# Design review: a nanobody against an Oscillospiraceae helix-turn-helix transcriptional regulator

The target is a helix-turn-helix transcriptional regulator from Oscillospiraceae; the sequence shown may be one domain of it.

Target sequence: MAVCYNKLWKLLIDRGLNKTQLCKEANITTNAMARLGRNEDVRVDVLVKICTVLNCTVDDILEIIPESDLQKRGSQG

Starting nanobody: DVQLQASGGGSVQAGGSLRLSCVASQNIDKFVTMGWYRQVPGSQRERVALIFRKSLNYAGSVEGRFTISRDNAKNSIYLQMNNLKPEDSAVYYCRADSRGSYWGQGTQVTVSS

In silico complex, binder last:
């Protein structure tokens, strides 16, 4: 089982936002954003900052899926 | 439930100005994003201007001519549209997002050459 952040990218698109705006407004590093784009682990405080500015929960931005499904979906950078 | 009331549309000649208003039924500081979209018949709605926290975002076709602003005391956002062109003719909708998305009714903007 692995983490997948596709829900986050879809939410940004639905809201007309981009990753640069999210980094700036959530005060997260570009390195943390790059890790999110690669479906890698991030510190929980990164998730808290994102959910705070987007007024959402962690369930709204990530899902836990089989690793085989993660390879099929790829990352959205 | 959130209700958005858009107003301020009308007919103007090219080069003219209009100011759109959108009043929310709830406190607007609770929204993640607020903004304006427009739609011509037969097309999908396109984003015109957006407020996200301290960031403002404009479609390239309106940048420098349109200004989005907000007034928290009046639970309102505005779109000041200057130097209007015929291609700006559309129905304009205000939108607000929190956990869900909310749309106002449209207001027609018609720009004649």
């Amino acid at each position: 089982m692995a983490v997948c952040y596709n829900k986050l990218w879809k939410l940004l698109i639905d809201r007309g936002l981009n990753k640069t705006q999210l980094c700036k407004e959530a005060n997260i590093t570009t390195n943390a954003m790059a890790r999110l784009g690669r479906n890698e682990d991030v510190r929980v405080d990164v998730l808290v900052k994102i959910c705070t500015v987007l007024n959402c929960t962690v369930d709204d931005i990530l899902e836990i899926i089989p690793e085989s499904d993660l390879q099929k979906r790829g990352s959205q950078g | 439930d959130v209700q958005l009331q858009a107003s301020g549309g009308g007919s103007v000649q090219a080069g003219g100005s209009l100011r759109l208003s959108c009043v929310a039924s709830q406190n607007i500081d609770k929204f993640v994003t607020m903004g304006w979209y427009r739609q011509v018949p037969g097309s999908q709605r396109e984003r015109v201007a957006l407020i996200f926290r301290k960031s403002l975002n404009y479609a390239g076709s309106v940048e420098g001519r349109f200004t989005i602003s907000r007034d928290n005391a009046k639970n309102s956002i505005y779109l000041q549209m200057n130097n209007l062109k015929p291609e700006d003719s559309a129905v304009y909708y205000c939108r607000a997002d929190s956990r869900g998305s909310y749309w106002g009714q449209g207001t027609q903007v018609t720009v004649s050459s």

Every structure and every effect on binding below is computed, not measured: a structure prediction model scores each modelled interface, and the calls rest on those scores. Residues are numbered sequentially along each chain as shown, not by an antibody scheme.

## Variant 1: p.Phe52Val

The starting design is the first incumbent. Its Phe52, in CDR2, lies against target Leu17, Gln21, Glu25, Val53 and Leu54, a largely greasy patch with polar edges. The swap keeps a hydrophobic side chain but removes the aromatic ring.

This variant is predicted to destabilize the complex by a large margin, so the incumbent stays. The model gives no reliable placement for Val52, so its new contacts cannot be read. A likely reason is size: valine is too small to cover the surface that phenylalanine covers.

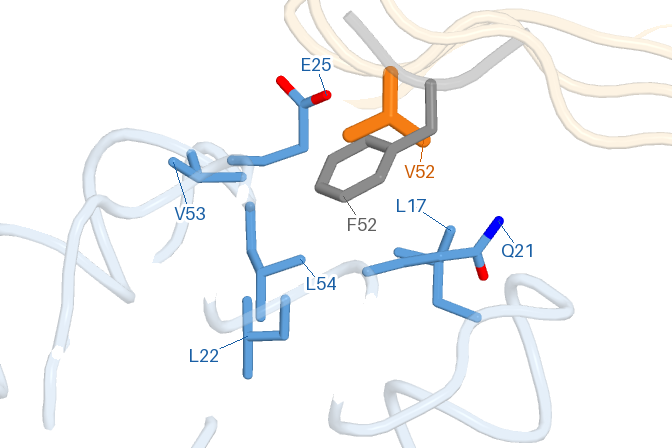
Close-up of p.Phe52Val near target Leu17, Gln21, Glu25, Val53 and Leu54, with the old side chain in gray, the new one in orange and the target's residues in blue. In every panel, a dashed line is a polar contact in that particular model; a bond that most other predictions lack is treated as absent in the text.

## Variant 2: p.Arg95Lys

Arg95 is in CDR3, where its side chain hydrogen-bonds to the backbone of target Asp14. Lysine keeps the positive charge on a differently shaped side chain.

The swap is predicted to be neutral, and the incumbent is kept. Lys95 makes the same hydrogen bond to the Asp14 backbone, while binder Arg47 gains one to the backbone of target Gly16. The preserved contact probably explains why so little changes: either basic side chain can do this job.

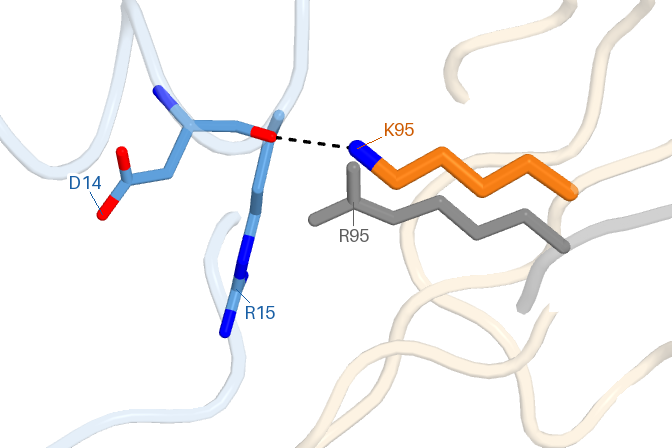
Close-up of p.Arg95Lys beside target Asp14 and Arg15.

## Variant 3: p.Asn52 in place of Phe52 (p.Phe52Asn)

Here the aromatic side chain of Phe52, still set against target Leu17, Gln21, Glu25, Val53 and Leu54, gives way to a small polar amide. Asparagine could in principle hydrogen-bond with Gln21 or Glu25, but it has little to offer the leucines and the valine.

In silico the variant underperforms the incumbent by a wide margin and is not carried forward. Asn52 has no dependable modelled position, so no replacement contacts can be claimed. The probable cost is a polar group where the target surface is mostly hydrophobic.

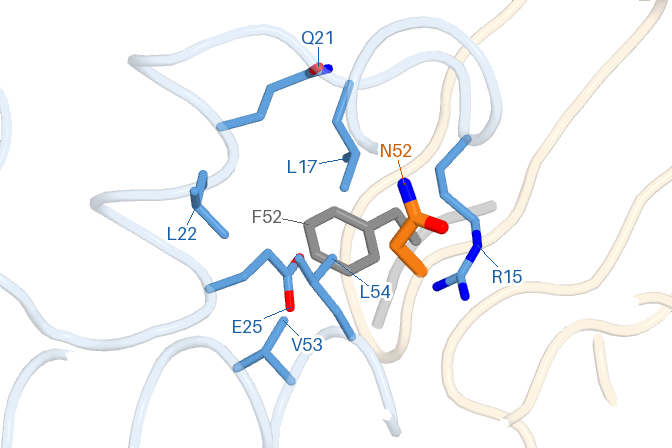
Close-up of p.Phe52Asn near target Leu17, Gln21, Glu25, Val53 and Leu54.

## Variant 4: p.Phe52Ser/p.Ser98Thr

Two loops change together. Phe52 makes the CDR2 contacts already described; Ser98, in CDR3, uses its backbone to hydrogen-bond with target Arg15. The first swap leaves a very small polar side chain, and the second adds one methyl group.

The pair is predicted to be deleterious, though not among the largest losses, and the incumbent remains. Neither new residue is placed with confidence. Losing the ring at position 52 is a plausible contributor, but the effects of the two swaps cannot be separated.

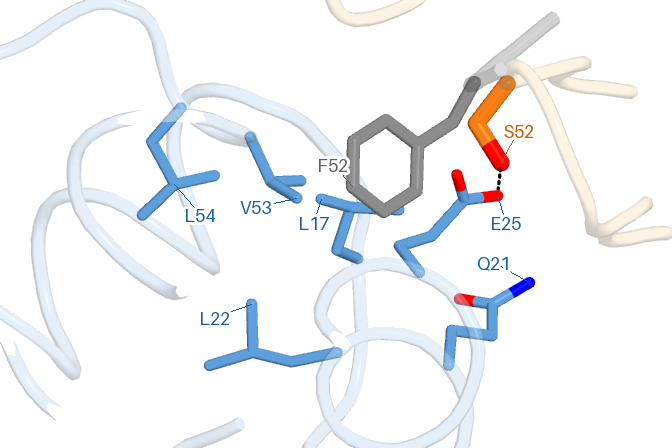
Close-up of p.Phe52Ser, from the p.Phe52Ser/p.Ser98Thr variant, near target Leu17, Gln21, Glu25, Val53 and Leu54.

## Variant 5: p.Asp97Trp/p.Arg99Asn

Both swaps are in CDR3, and both remove a charge. Asp97 makes only slight contact with target Arg15, while Arg99 forms a salt bridge with target Asp60. The replacements are a large aromatic residue and a neutral amide.

The variant is predicted to destabilize the complex, and the incumbent holds. The model is unsure where either new side chain goes. Each original residue has an oppositely charged target neighbor, so lost charge pairing may contribute; which swap matters more is unknown.

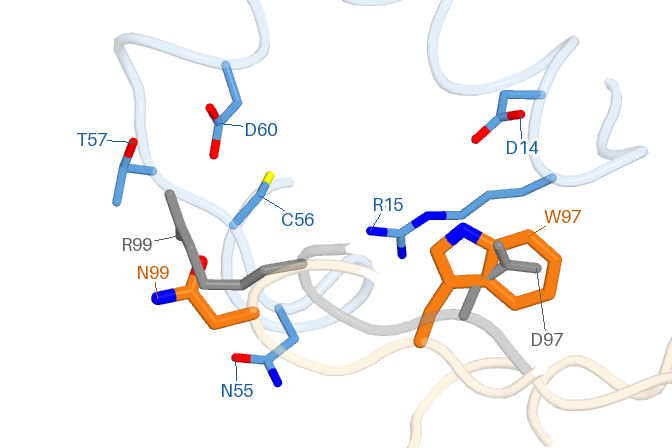
Close-up of p.Asp97Trp/p.Arg99Asn near target Arg15, Asn55 and Asp60.

## Variant 6: p.Leu50Val/p.Arg95Lys

Leu50, in CDR2, rests on target Gly16, and Arg95 again hydrogen-bonds to the Asp14 backbone. This variant trims the first side chain slightly and repeats the basic-for-basic exchange of variant 2.

It is predicted to stabilize the complex by a large margin and becomes the new incumbent, with both swaps carried forward. Val50 makes only light contact with target Arg15, Gly16 and Leu17, and Lys95 keeps its hydrogen bond. Nearby, Ser55 trades a hydrogen bond to target Glu25 for one to Gln21. Since p.Arg95Lys alone is neutral in the starting design, the gain probably depends on Val50, alone or in combination. A smaller side chain may suit the tight space by Gly16, but the contacts do not account for the size of the effect.

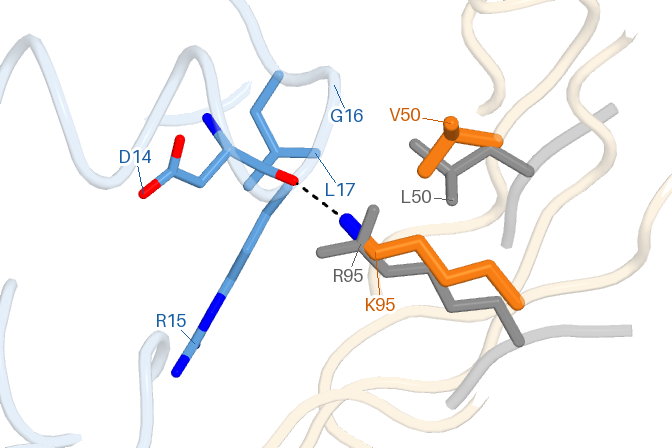
Close-up of p.Leu50Val/p.Arg95Lys near target Asp14, Arg15, Gly16 and Leu17.

## Variant 7: p.Val50Pro/p.Phe52Leu

Val50 lightly meets target Arg15, Gly16 and Leu17. Phe52 still covers Leu17, Gln21, Glu25, Val53 and Leu54. Proline brings a rigid ring into the CDR2 backbone, and leucine offers a hydrophobic but non-aromatic side chain.

Compared with the incumbent, this variant is predicted to be strongly deleterious, and it is dropped. Neither residue has a trustworthy modelled pose. Proline's rigidity may disturb the loop, but the leucine swap could be equally responsible.

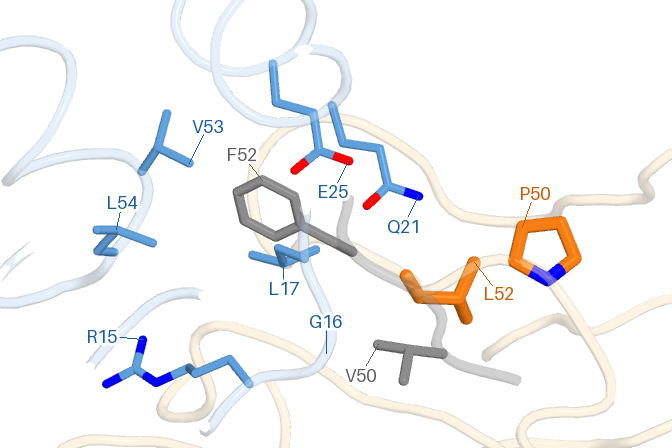
Close-up of p.Val50Pro/p.Phe52Leu near target Gly16, Leu17, Gln21, Glu25, Val53 and Leu54.

## Variant 8: p.Arg53Asn/p.Lys54His

These neighbors in CDR2 both face target Glu25. Arg53 forms a salt bridge with it and also touches target Val53; Lys54 hydrogen-bonds to it through its backbone.

The double swap underperforms in silico, and the incumbent stays. Asn53 still hydrogen-bonds to Glu25 but loses the salt bridge and the contact with target Val53, while His54 retains the backbone hydrogen bond. Replacing a charged pairing with a neutral one is a reasonable explanation, though the histidine's share is not isolated.

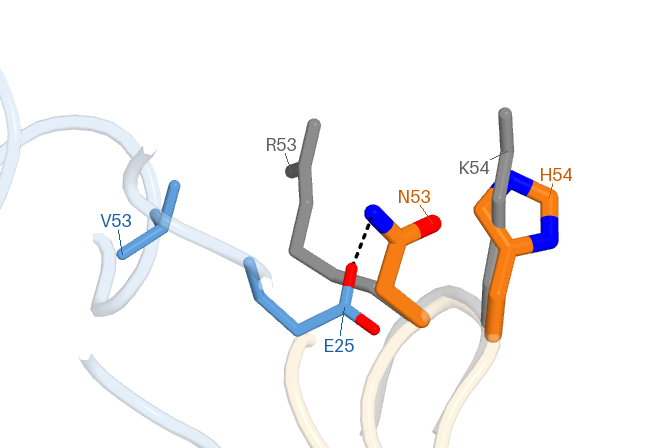
Close-up of p.Arg53Asn/p.Lys54His beside target Glu25 and Val53.

## Variant 9: p.Val32Gly

Val32, in CDR1, sits against target Arg15, Leu54 and Asn55. Glycine removes its side chain altogether.

The variant is predicted to be deleterious, and Val32 is retained. Gly32 has only faint contact with target Arg15, Val53, Leu54 and Asn55. Elsewhere the changes are mixed: Lys30 gains a backbone hydrogen bond to target Asn55, and Phe52 reaches target Leu22, but Arg53 loses its salt bridge with Glu25. The simplest inference is that the missing hydrophobic side chain leaves Leu54 less well covered.

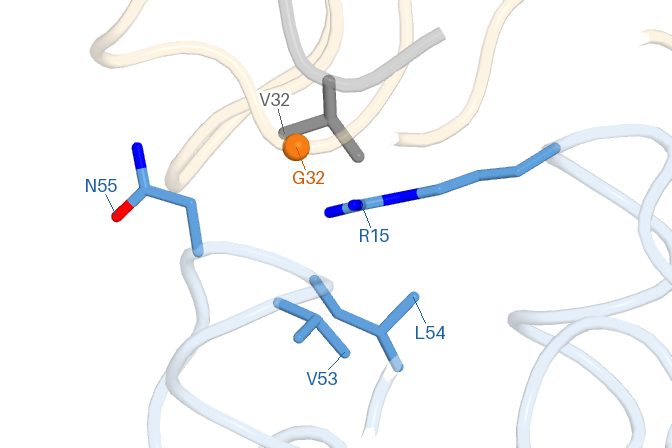
Close-up of p.Val32Gly near target Arg15, Val53, Leu54 and Asn55.

## Variant 10: p.Thr33Asn

Thr33, also in CDR1, touches target Leu17. Asparagine is somewhat longer and carries an amide able to hydrogen-bond.

This variant outperforms the incumbent in silico and replaces it, so Asn33 is carried forward. The new side chain hydrogen-bonds to the backbone of target Arg15 and contacts both Arg15 and Leu17. The salt bridge from Arg53 to target Glu25 is absent from this model, yet the prediction still improves. The added polar contact with Arg15 is the likely benefit.

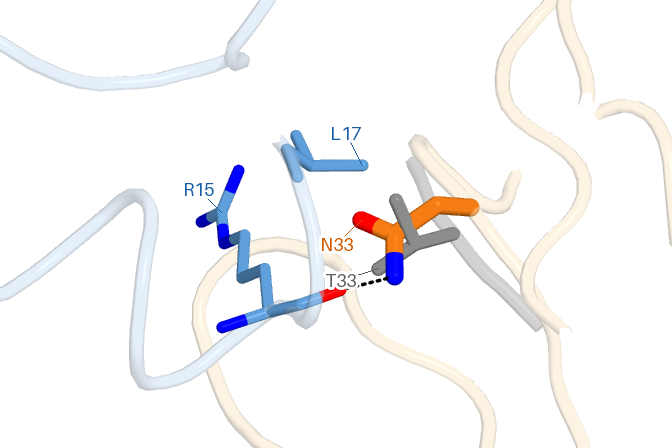
Close-up of p.Thr33Asn beside target Arg15 and Leu17.

## Variant 11: p.Ser55Tyr

Ser55, in CDR2, lies against target Gln21 and Glu25, hydrogen-bonding to Gln21 and, through its backbone, to Glu25. Tyrosine keeps a hydroxyl group but adds an aromatic ring.

The swap is predicted to be beneficial, and Tyr55 joins the incumbent. It covers Gln21 and Glu25 and hydrogen-bonds to Glu25. Tyr37 gains a hydrogen bond to the Asp14 backbone, and the Arg53 salt bridge with Glu25 returns. In exchange, Phe52 no longer touches target Leu54, and Lys54 loses its backbone hydrogen bond to Glu25. The larger side chain, which can both cover surface and hydrogen-bond, plausibly outweighs those losses.

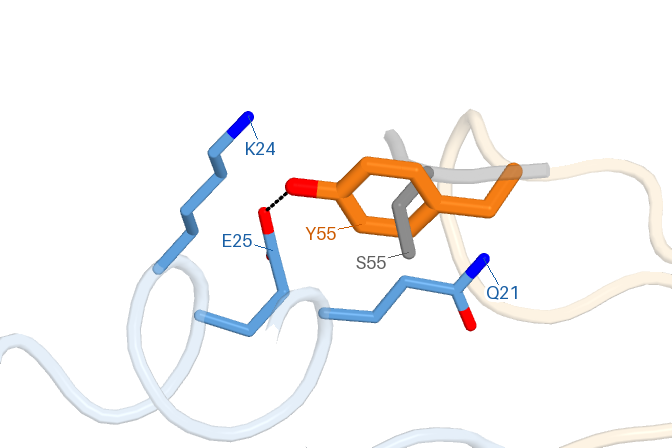
Close-up of p.Ser55Tyr near target Gln21, Lys24 and Glu25.

## Variant 12: p.Asn57His

Asn57, toward the end of CDR2, makes side-chain hydrogen bonds to the backbone of target Gly16 and to Gln21. Histidine is also polar, but bulkier and ring-shaped.

This variant is predicted to destabilize the complex strongly, leaving the incumbent in place. His57 finds no lasting contact with the target, and Val50 moves off Gly16. Arg47 gains a hydrogen bond to the backbone of target Ile13. The loss of both Asn57 hydrogen bonds is the likely problem, perhaps because the imidazole ring does not fit the same space.

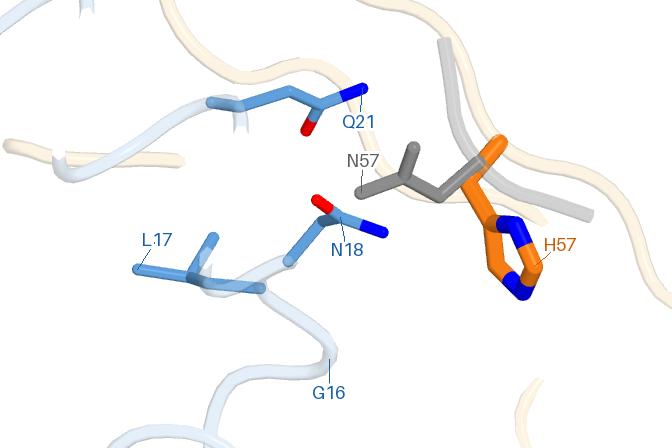
Close-up of p.Asn57His near target Gly16, Leu17, Asn18 and Gln21.

## Variant 13: p.Val32Thr/p.Phe52Ile

In the incumbent, Val32 contacts target Leu54 and Asn55, while Phe52 covers Leu17, Gln21, Glu25 and Val53. Threonine is close to valine in size but more polar; isoleucine is hydrophobic but lacks an aromatic ring.

Together the swaps are predicted to be highly deleterious, and neither is kept. The model does not position either residue convincingly. Loss of the ring at position 52 fits the earlier results there, but the threonine may also contribute.

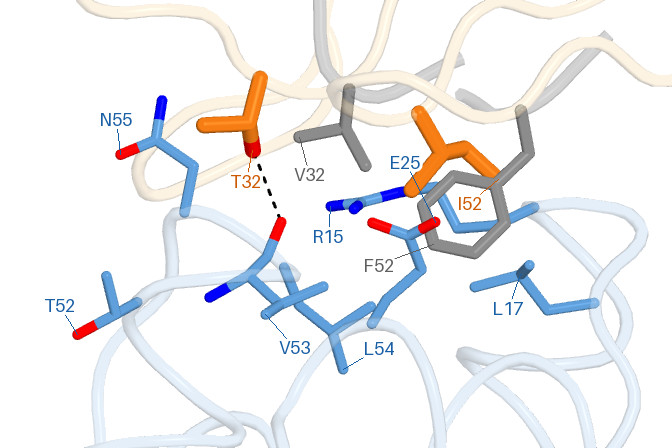
Close-up of p.Val32Thr/p.Phe52Ile near target Leu17, Glu25, Val53, Leu54 and Asn55.

## Variant 14: p.Tyr55Arg/p.Ser98Asn

Tyr55 covers target Gln21 and Glu25 and hydrogen-bonds to Glu25. In CDR3, Ser98 hydrogen-bonds to target Arg15 through its backbone and also to target Asn55. The first swap replaces an aromatic ring with a flexible positive charge; the second enlarges a small polar residue.

In silico, the pair falls far short of the incumbent and is set aside. Arg55 touches Gln21 but not Glu25, despite the opposite charges. Asn98 keeps its hydrogen bond to target Asn55 but loses the one to Arg15. Tyr37 and Asn57 also lose hydrogen bonds, to the Asp14 backbone and Gln21 respectively. Lost contact with Glu25 may matter, but the two swaps cannot be judged separately.

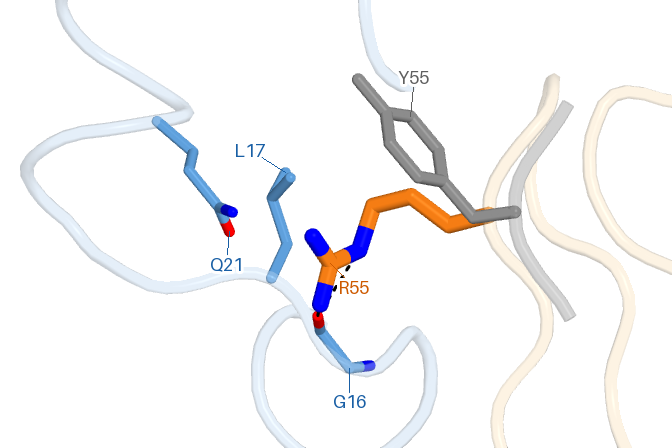
Close-up of p.Tyr55Arg, from the p.Tyr55Arg/p.Ser98Asn variant, near target Gly16, Leu17 and Gln21, with the old binder laid onto the new pose.

## Variant 15: p.Phe52Leu

This swap, previously seen alongside Val50Pro, is now tested alone. Phe52 contacts target Leu17, Gln21, Glu25 and Val53; leucine remains hydrophobic but has no ring.

The variant is predicted to be strongly deleterious, and Phe52 stays. Leu52 touches the same four target residues, so a list of contacts alone does not explain the loss. Around it, Tyr37 loses its hydrogen bond to the Asp14 backbone, Tyr55 its hydrogen bond to Glu25, and Ser98 its hydrogen bond to target Asn55. The missing aromatic surface is a likely factor.

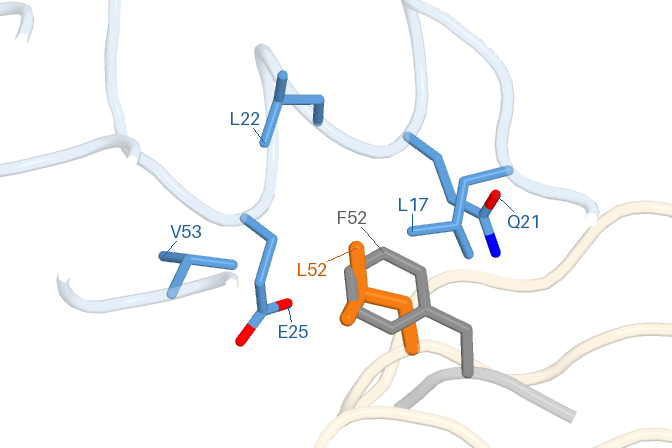
Close-up of p.Phe52Leu near target Leu17, Gln21, Glu25 and Val53.

## Variant 16: p.Tyr55Asn

Tyr55 again starts against target Gln21 and Glu25, with a hydrogen bond to Glu25. Asparagine can hydrogen-bond too, but it is smaller and not aromatic.

The swap is predicted to destabilize the complex by a large margin, so Tyr55 is retained. Asn55 in the binder still contacts Gln21 and Glu25 and keeps a hydrogen bond to Glu25. However, Tyr37 loses its bond to the Asp14 backbone, and Arg53 loses its salt bridge with Glu25. Arg99 regains a salt bridge with target Asp60, without rescuing the prediction. Reduced aromatic coverage is a plausible cause, since the direct contacts look much the same.

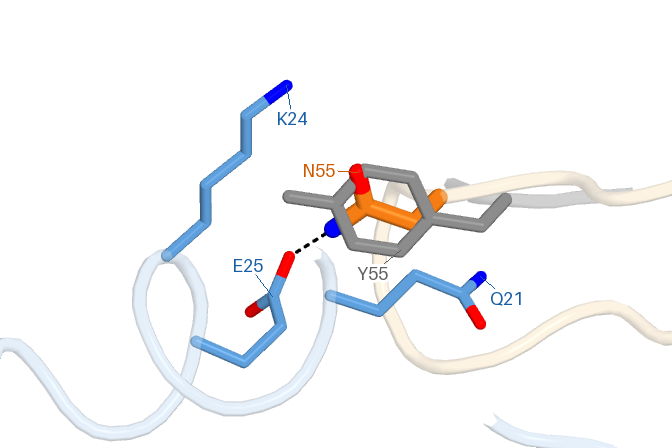
Close-up of p.Tyr55Asn near target Gln21, Lys24 and Glu25.

## The best design

The overall best is the incumbent established by variant 11. It differs from the starting nanobody by p.Thr33Asn/p.Leu50Val/p.Ser55Tyr/p.Arg95Lys, and is predicted to be far better than that starting point.

Final nanobody: DVQLQASGGGSVQAGGSLRLSCVASQNIDKFVNMGWYRQVPGSQRERVAVIFRKYLNYAGSVEGRFTISRDNAKNSIYLQMNNLKPEDSAVYYCKADSRGSYWGQGTQVTVSS

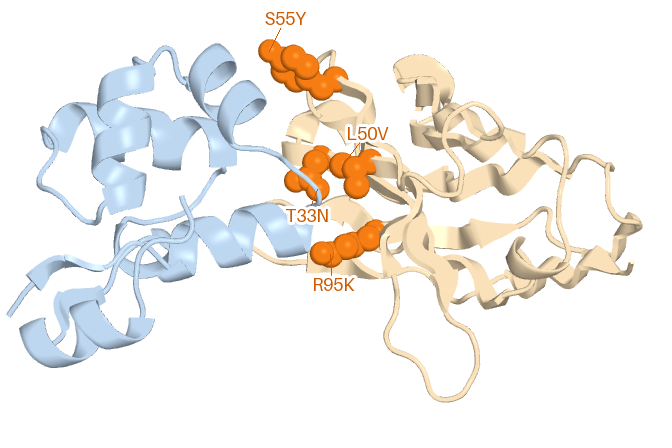
The whole final complex, with the target in pale blue, the binder in pale orange and the side chains that differ from the start as orange spheres.

## What this target wants from a binder

The predictions favor a large aromatic residue at binder position 52, against target Leu17, Gln21, Glu25 and Val53. Phenylalanine is the only residue there that holds up: valine, asparagine and leucine each lose heavily alone, and serine and isoleucine lose in combinations. Hydrophobicity without the ring appears insufficient.

At position 55, tyrosine is favored over serine and asparagine beside target Gln21 and Glu25. Arginine also fares badly, though only alongside a second swap. Position 57 favors asparagine, which hydrogen-bonds to Gln21 and the Gly16 backbone; histidine is best avoided.

In CDR1, the predictions favor asparagine at 33, reaching the Arg15 backbone, and a hydrophobic valine rather than glycine at 32. Near Gly16, valine at 50 is promising, but its benefit appears only together with Lys95. Proline there is a risk, tested only with another swap. At 95, lysine and arginine perform alike in the starting design, so a basic side chain that reaches the Asp14 backbone seems to be what matters.

Keeping Arg53 and Lys54 near Glu25, and Asp97 and Arg99 in CDR3, is the safer course, although each pair was changed only together. The Arg53 salt bridge is not strictly required, since one improvement occurs without it. Ser98 is also worth keeping provisionally, because its replacements were never tested alone.